Replacements in a nanobody directed at a bacterial HxlR family transcriptional regulator

Target, an HxlR family transcriptional regulator: MMVMAVLERPTRFNEIKRQLEGVTQRVLTQTLRKLERNGMIRRRVLETSPLGVEYSITPLGESFRDPFTRLYEWTVEHSDDVLSAQHEYDARRATG

Starting nanobody, numbered sequentially along the chain: EVQLVESGGGVVQPGGSLRLSCAASGFTDNNHALYWYRQAAGIERELIASIGVKGRGSYVDSVKGRFTISRDNSENTMYLQMNSLRAEDTGLYYCARTPIELFILGALFGGDFPYWGQGTLVTVSS

Computed backbone of the complex, before any changes:
Amino acid sequence: MMVMAVLERPTRFNEIKRQLEGVTQRVLTQTLRKLERNGMIRRRVLETSPLGVEYSITPLGESFRDPFTRLYEWTVEHSDDVLSAQHEYDARRATG
Amino acid sequence: EVQLVESGGGVVQPGGSLRLSCAASGFTDNNHALYWYRQAAGIERELIASIGVKGRGSYVDSVKGRFTISRDNSENTMYLQMNSLRAEDTGLYYCARTPIELFILGALFGGDFPYWGQGTLVTVSS
Repeated sequence: MMVMAVLERPTRFNEIKRQLEGVTQRVLTQTLRKLERNGMIRRRVLETSPLGVEYSITPLGESFRDPFTRLYEWTVEHSDDVLSAQHEYDARRATG
Repeated sequence: EVQLVESGGGVVQPGGSLRLSCAASGFTDNNHALYWYRQAAGIERELIASIGVKGRGSYVDSVKGRFTISRDNSENTMYLQMNSLRAEDTGLYYCARTPIELFILGALFGGDFPYWGQGTLVTVSS
């Protein structure tokens, strides 16, 4: 999901990695593969020497931006509440 | 390069107080869930307090009422005020943070994506 946020234009792998704080190459590769498989992004091999790779968002992926933005905003507003619920749940299981 | 650095640990008598700090650098924003964990010798690291973007802390029962988590986004720093310290509070204290978008994905679908500090030692002894 954060990967799609940085794809405002076709973007090279290393640039994506640089914009995503602390992501490993392995995690980014796996994430990009899943997004491509799901039709959210498109991978394009560049005819350069040496060969390069770009990723861009698809129309399907673009349609996901708005719902994801609303979820992000909800989470900013309610992350305290979610954490509180997790703590309360964990406390019940520790006594049960 | 992102970095979390804890400070403020030390030796204190039972009933005493300490204030831990966690300074963050290299992050592009402060929309993160923030956490304090502790680890006593021979025990798994345990979550003790957390705080979301709006700044309301949540705590495990063993520290509730004694510890207060807070955040100062202008200084990119999180704090843990520890009062009424007991011997069982002895351990290595770690700060952690997770971007809010990964926090919700982890909560719904599983996974653990926090950035970790190196830890600061707290010893409560006579």

All structures, and every gain, loss or lack of change in binding, are computed rather than measured.

Round 1. The starting nanobody, the first template, receives the replacement lysine 54 to histidine in CDR2. Lys54 forms a salt bridge with target Glu77 and a backbone hydrogen bond with target Asp80. The prediction flags this replacement as probably looser than the template, and it is dropped. No reliable complex emerges, so a poorly fitting histidine ring is only a possible cause.

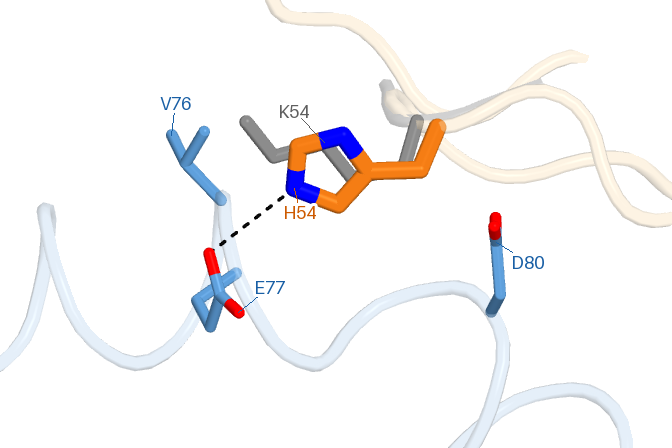
Lysine 54 to histidine, with the old side chain gray, the new one orange, and target Val76, Glu77 and Asp80 blue. Each close-up shows one of several predicted models, with close polar atoms joined by dashes; the text goes by what most predictions agree on, which may be fewer bonds.

Round 2. Glycine 55 to alanine in CDR2 accompanies proline 114 to alanine in CDR3. The Gly55 backbone hydrogen-bonds to target Asp80, while Pro114 has no lasting contact. The computed effect on binding is a probable improvement, and this design becomes the template. Ala55 only grazes target Asp80 and Ala114 gains no partner, so the contacts do not explain the gain.

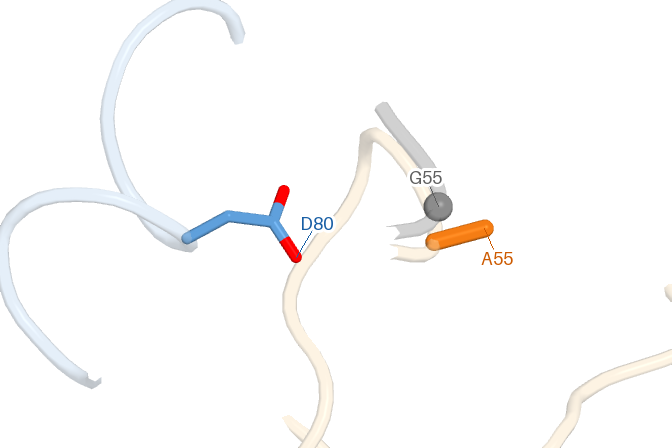
Glycine 55 to alanine, beside target Asp80.

Round 3. Phenylalanine 103 to tyrosine alters a CDR3 ring lying against target Thr75, Ser79, Val82 and Leu83. The mutant is predicted to bind far less avidly than the template and is discarded. It cannot be placed with confidence; in this template, the added hydroxyl may be hard to accommodate.

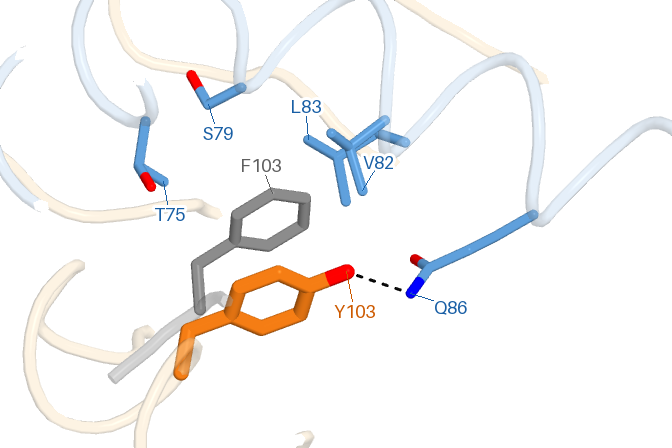
Phenylalanine 103 to tyrosine, with target Thr75, Ser79, Val82, Leu83 and Gln86.

Round 4. Glycine 52 to glutamate in CDR2 is paired with glutamate 101 to histidine in CDR3. The Gly52 backbone bonds to target Asp80, and Glu101 touches target Met2, Phe68 and Tyr72. In this model, the pair appears to leave the nanobody far worse at binding, and the template stands. No dependable structure results. Repulsion between binder Glu52 and target Asp80 is plausible, but the two effects cannot be separated.

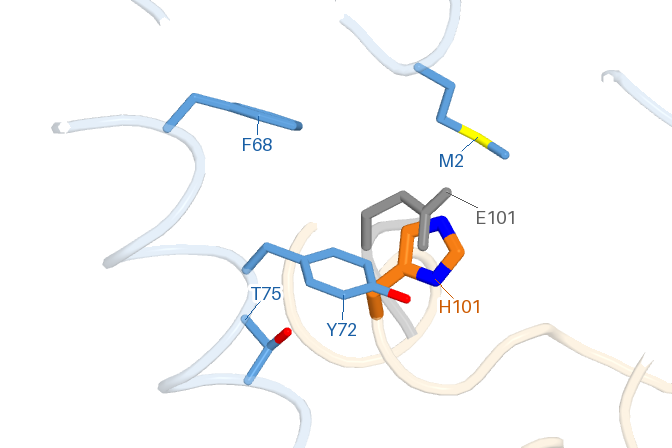
Glutamate 101 to histidine, with target Met2, Phe68, Tyr72 and Thr75.

Round 5. Serine 58 to tyrosine changes a CDR2 residue resting against target His87. The prediction marks the variant as probably much looser than the template, which is retained. Its binding mode is unresolved, though a large ring may lack room where serine fits.

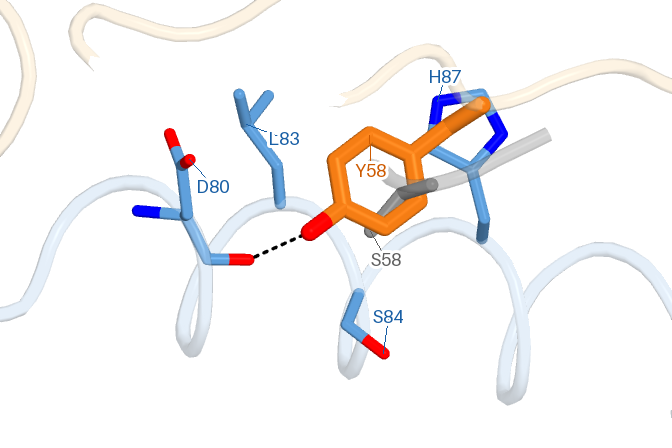
Serine 58 to tyrosine, with target Asp80, Leu83, Ser84 and His87.

Round 6. Alanine 55 to glycine joins glutamate 101 to glycine. Ala55 brushes target Asp80, and Glu101 meets target Met2, Phe68 and Tyr72. The modelled effect is probably neutral, and neither replacement is kept. Gly55 regains its backbone bond and Gly101 retains only faint contact, while binder Leu105 reaches target Phe68 and binder Asn31 stops resting on target Tyr72. The glutamate may be dispensable, or gains may offset losses.

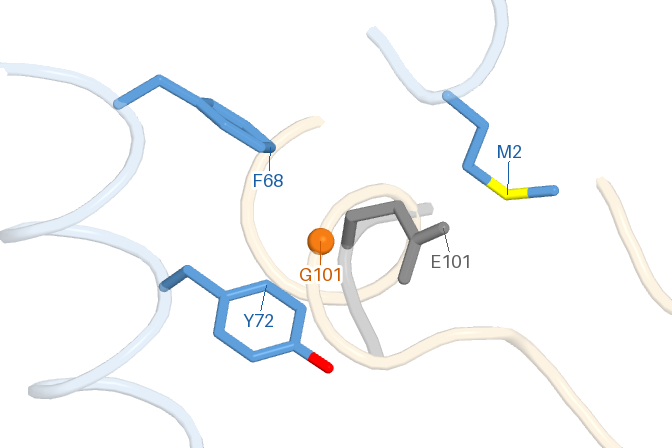
Glutamate 101 to glycine, with target Met2, Phe68 and Tyr72.

Round 7. Phenylalanine 103 to tyrosine is combined with alanine 114 to proline. Phe103 contacts target Thr75, Ser79, Val82 and Leu83; Ala114 has no steady partner. The double mutant is expected to bind far less avidly than the template and is set aside. Again no credible complex forms, suggesting that restoring proline does not help the tyrosine fit.

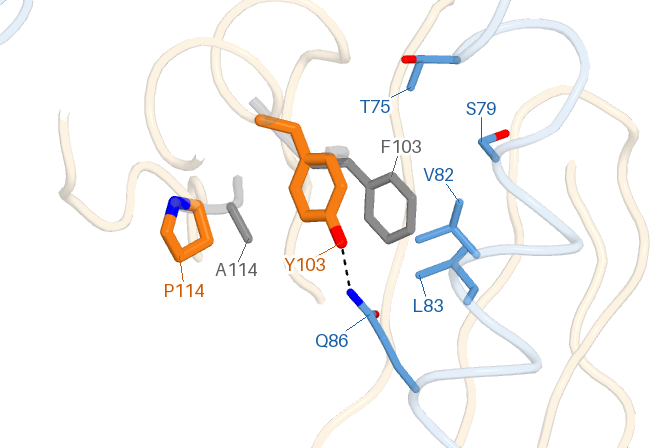
Phenylalanine 103 to tyrosine and alanine 114 to proline, with target Thr75, Ser79, Val82 and Leu83.

Round 8. Leucine 34 to methionine in CDR1 accompanies phenylalanine 103 to tyrosine, isoleucine 104 to valine and phenylalanine 113 to tyrosine in CDR3. Phe103 occupies the same helical patch, Ile104 touches target Leu71 and Thr75, and the other two lack stable contacts. In this model, the set appears to make the nanobody far better at binding, and it becomes the template. Tyr103 touches target Thr75 and hydrogen-bonds to target Gln86, Val104 additionally reaches target Phe68, Tyr113 meets target Gln30, and Met34 remains unengaged. Binder Glu1 gains a salt bridge to target Lys17, and binder Val2 a backbone bond to target Gly22, although some packing on target Tyr72 and Ser79 is lost. The smaller Val104 may let the loop settle so that Tyr103 finds a polar partner, but no replacement can be credited alone.

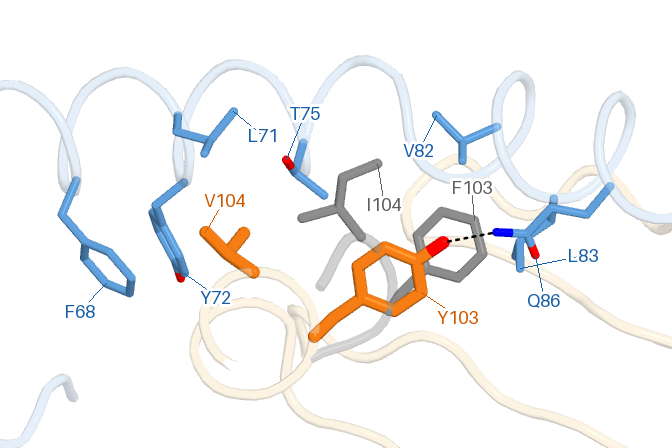
Phenylalanine 103 to tyrosine and isoleucine 104 to valine, with target Phe68, Leu71, Thr75 and Gln86.

Round 9. Alanine 33 to leucine enlarges a CDR1 residue in light contact with target Leu83. The prediction flags it as probably tighter than the template, and it is carried forward. Leu33 sits against target Leu83, likely burying more nonpolar surface, and binder Phe109 gains a backbone hydrogen bond to target Lys34.

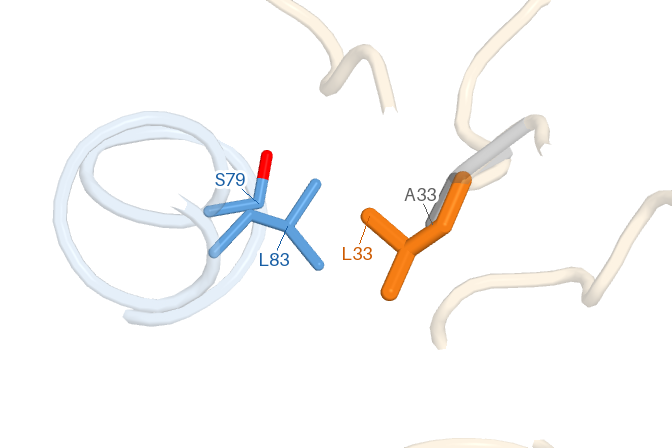
Alanine 33 to leucine, with target Ser79 and Leu83.

Round 10. Leucine 33 to alanine comes with glutamate 101 to aspartate. Leu33 covers target Leu83, and Glu101 spans target Met2, Phe68 and Tyr72. The computed effect is a probable impairment, so the template is unchanged. Ala33 scarcely reaches target Leu83, and Asp101 loses target Met2. Undoing the previous gain likely contributes, while the aspartate's share is unknown.

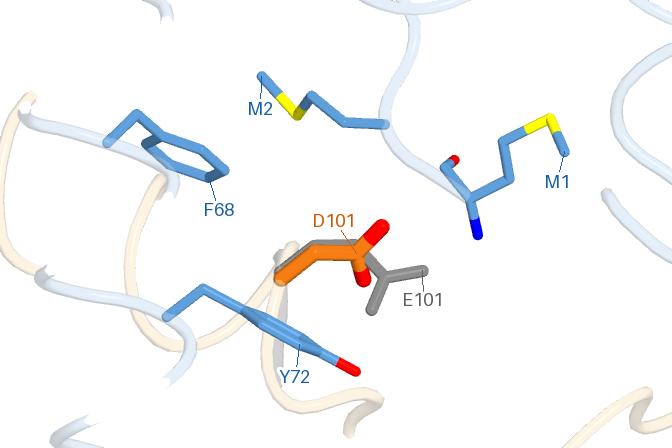
Glutamate 101 to aspartate, with target Met1, Met2, Phe68 and Tyr72.

Round 11. The replacements are valine 53 to lysine and alanine 55 to asparagine in CDR2, with valine 104 to threonine and glycine 110 to tyrosine in CDR3. On the target, Val76 and Ser79 engage binder Val53, and Asp80 bonds to both CDR2 backbones. Val104 contacts target Phe68, Leu71 and Thr75, and Gly110 skims target Lys34. The mutant is predicted to bind far less avidly and is not kept. Without a trustworthy structure the cause is uncertain, though a threonine hydroxyl may suit the largely nonpolar patch poorly.

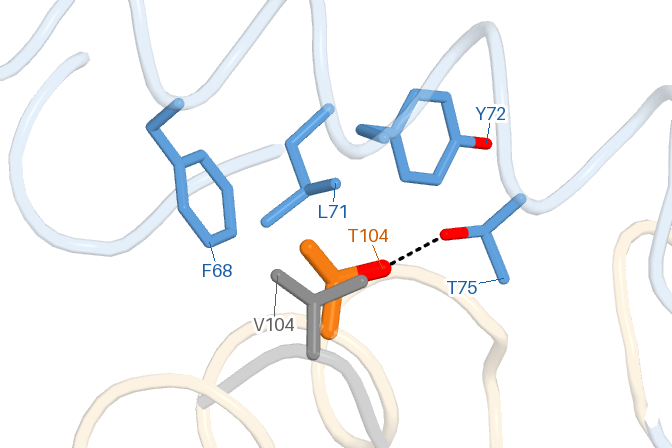
Valine 104 to threonine, with target Phe68, Leu71, Tyr72 and Thr75.

Round 12. Serine 50 to arginine in CDR2 accompanies phenylalanine 109 to arginine in CDR3. Ser50 touches target Leu83 and hydrogen-bonds to target His87; Phe109 lies among target Lys34, Asn38, Met40 and Phe64. In this model, the pair appears to weaken binding greatly, and the template stands. No convincing arrangement is found. Either long, charged side chain could disrupt a site suited to a small or aromatic residue.

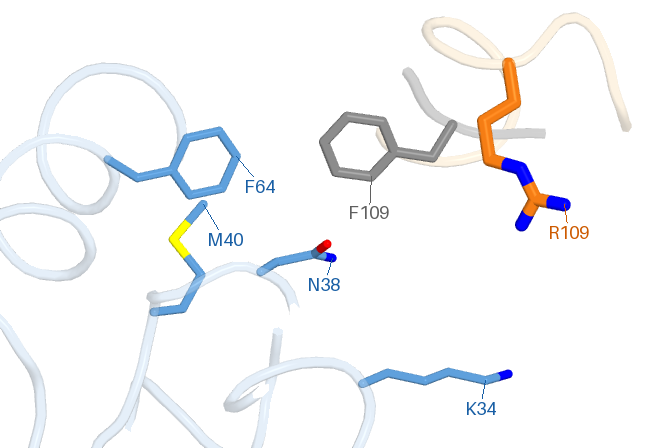
Phenylalanine 109 to arginine, with target Lys34, Asn38, Met40 and Phe64.

Round 13. Lysine 54 to alanine shortens a side chain that lies along target Glu77 and Asp80 and forms a salt bridge with the former. The prediction rates it probably indistinguishable from the template, and it is not adopted. Ala54 keeps its backbone bond to target Asp80, although binder Ala55 loses its own. The salt bridge apparently adds little.

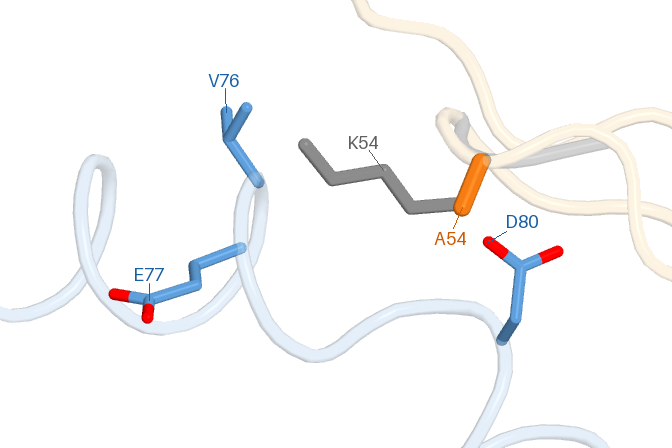
Lysine 54 to alanine, with target Val76, Glu77 and Asp80.

Round 14. Glutamate 101 to arginine reverses the charge beside target Met2, Phe68 and Tyr72. The modelled effect is a probable impairment, and glutamate stays. Arg101 trades target Met2 for Met1, while binder Phe109 and Tyr113 lose target Lys34 and Gln30, respectively. The longer, positive side chain may displace the rest of CDR3.

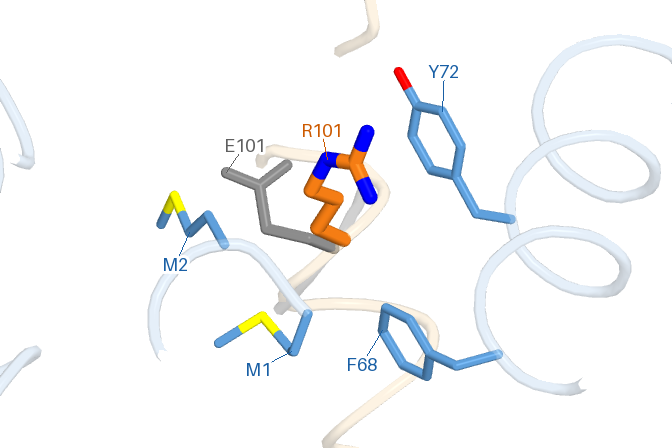
Glutamate 101 to arginine, with target Met1, Met2, Phe68 and Tyr72.

Round 15. Lysine 54 to glycine removes the side chain that contacts target Glu77 and Asp80. The mutant is expected to bind about as well as the template, which is retained. Gly54 still bonds to target Asp80, though binder Val53 no longer does. With alanine also tolerated, the loss in round 1 likely reflects histidine itself rather than the missing lysine.

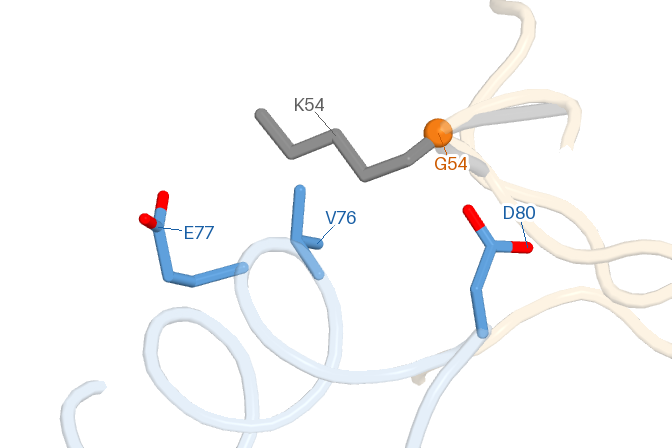
Lysine 54 to glycine, with target Val76, Glu77 and Asp80.

Round 16. Glycine 52 to lysine and tyrosine 59 to glutamine change CDR2 residues whose backbones bond to target Asp80 and His87, respectively. In this model, the nanobody appears far worse at binding, and both are dropped. Lys52 touches target Asp80 without that bond, Gln59 disengages, and binder Leu47, Ser50 and Val53 lose their respective packing against target His87, Leu83 and Val76. As in round 4, a long side chain at binder position 52 may pry CDR2 off the helix, although neither round isolates it.

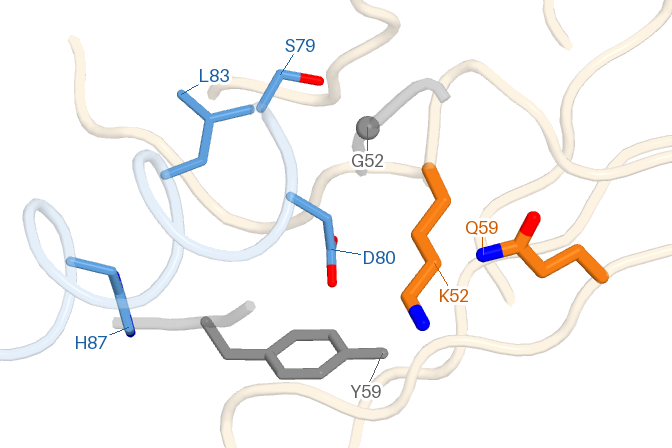
Glycine 52 to lysine and tyrosine 59 to glutamine, with target Ser79, Asp80, Leu83 and His87.

Round 17. Leucine 33 to tyrosine, valine 53 to leucine, glutamate 101 to leucine and tyrosine 115 to isoleucine span all three CDRs. In order, the old side chains touch target Leu83; Val76; Met2, Phe68 and Tyr72; and Thr24 and Val27. The prediction flags the set as probably much looser than the template, which stands. The first three positions keep broadly similar contacts, but Ile115 loses its hold, as do the bonds from binder Glu1 and Val2 to target Lys17 and Gly22. The Tyr115 ring may support this edge of the interface, though any of the four could contribute.

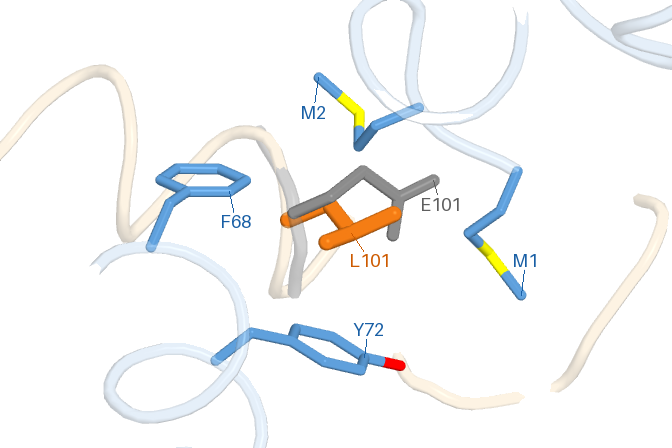
Glutamate 101 to leucine, with target Met1, Met2, Phe68 and Tyr72.

Round 18. Phenylalanine 109 to threonine replaces the ring beside target Lys34, Asn38, Met40 and Phe64. The computed effect is a probable impairment, and phenylalanine stays. Thr109 touches only target Lys34, and binder Leu108 loses target Leu71 while binder Leu105 gains target Leu35. Threonine is likely too small and polar to fill the site.

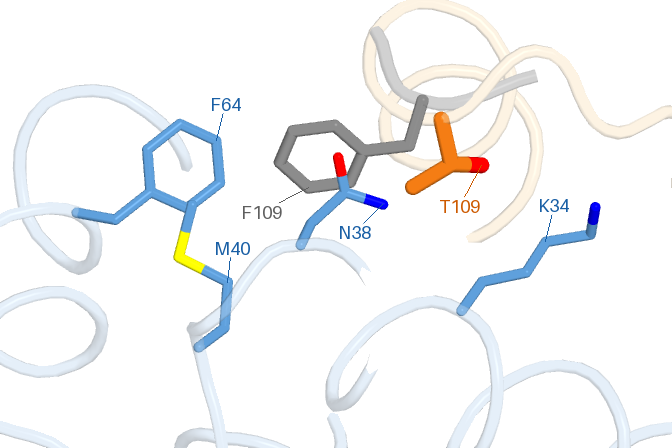
Phenylalanine 109 to threonine, with target Lys34, Asn38, Met40 and Phe64.

The best design is the template from round 9, predicted to bind far better than the starting nanobody. Its new residues are Leu33, Met34, Ala55, Tyr103, Val104, Tyr113 and Ala114, and its interface is modelled with confidence.

Final nanobody: EVQLVESGGGVVQPGGSLRLSCAASGFTDNNHLMYWYRQAAGIERELIASIGVKARGSYVDSVKGRFTISRDNSENTMYLQMNSLRAEDTGLYYCARTPIELYVLGALFGGDYAYWGQGTLVTVSS

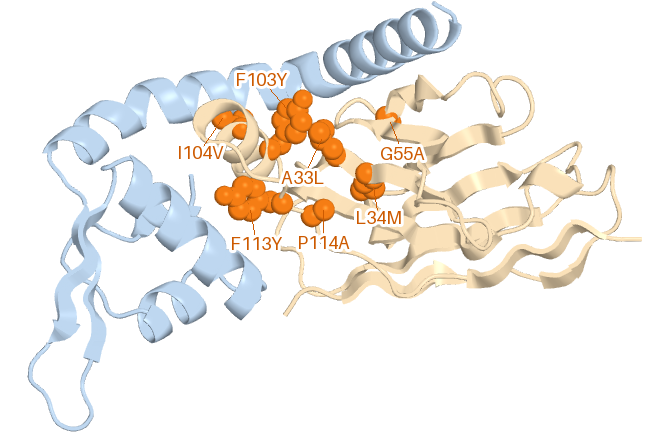
The final complex, with the target pale blue, the binder pale orange and side chains differing from the start as orange spheres.

The predictions favor a binder whose CDR2 backbone lies close to target Asp80, with glycine at binder position 52 and small residues at 50 and 58; binder position 54 accepts lysine, alanine or glycine. They favor nonpolar contact from binder Leu33 to target Leu83, from binder Ile100, Val104 and Leu108 along target Phe64 to Val76, and from an aromatic binder residue 109 to target Met40 and Phe64. Binder Tyr113 and Tyr115 extend the interface, while Tyr103 is favored only with its round 8 companions. In the binder, the predictions argue against histidine at 54, tyrosine at 58, arginine at 101 and threonine at 109 and, less certainly, against long charged residues at 50, 52 or 109, a polar residue at 104 and loss of the ring at 115.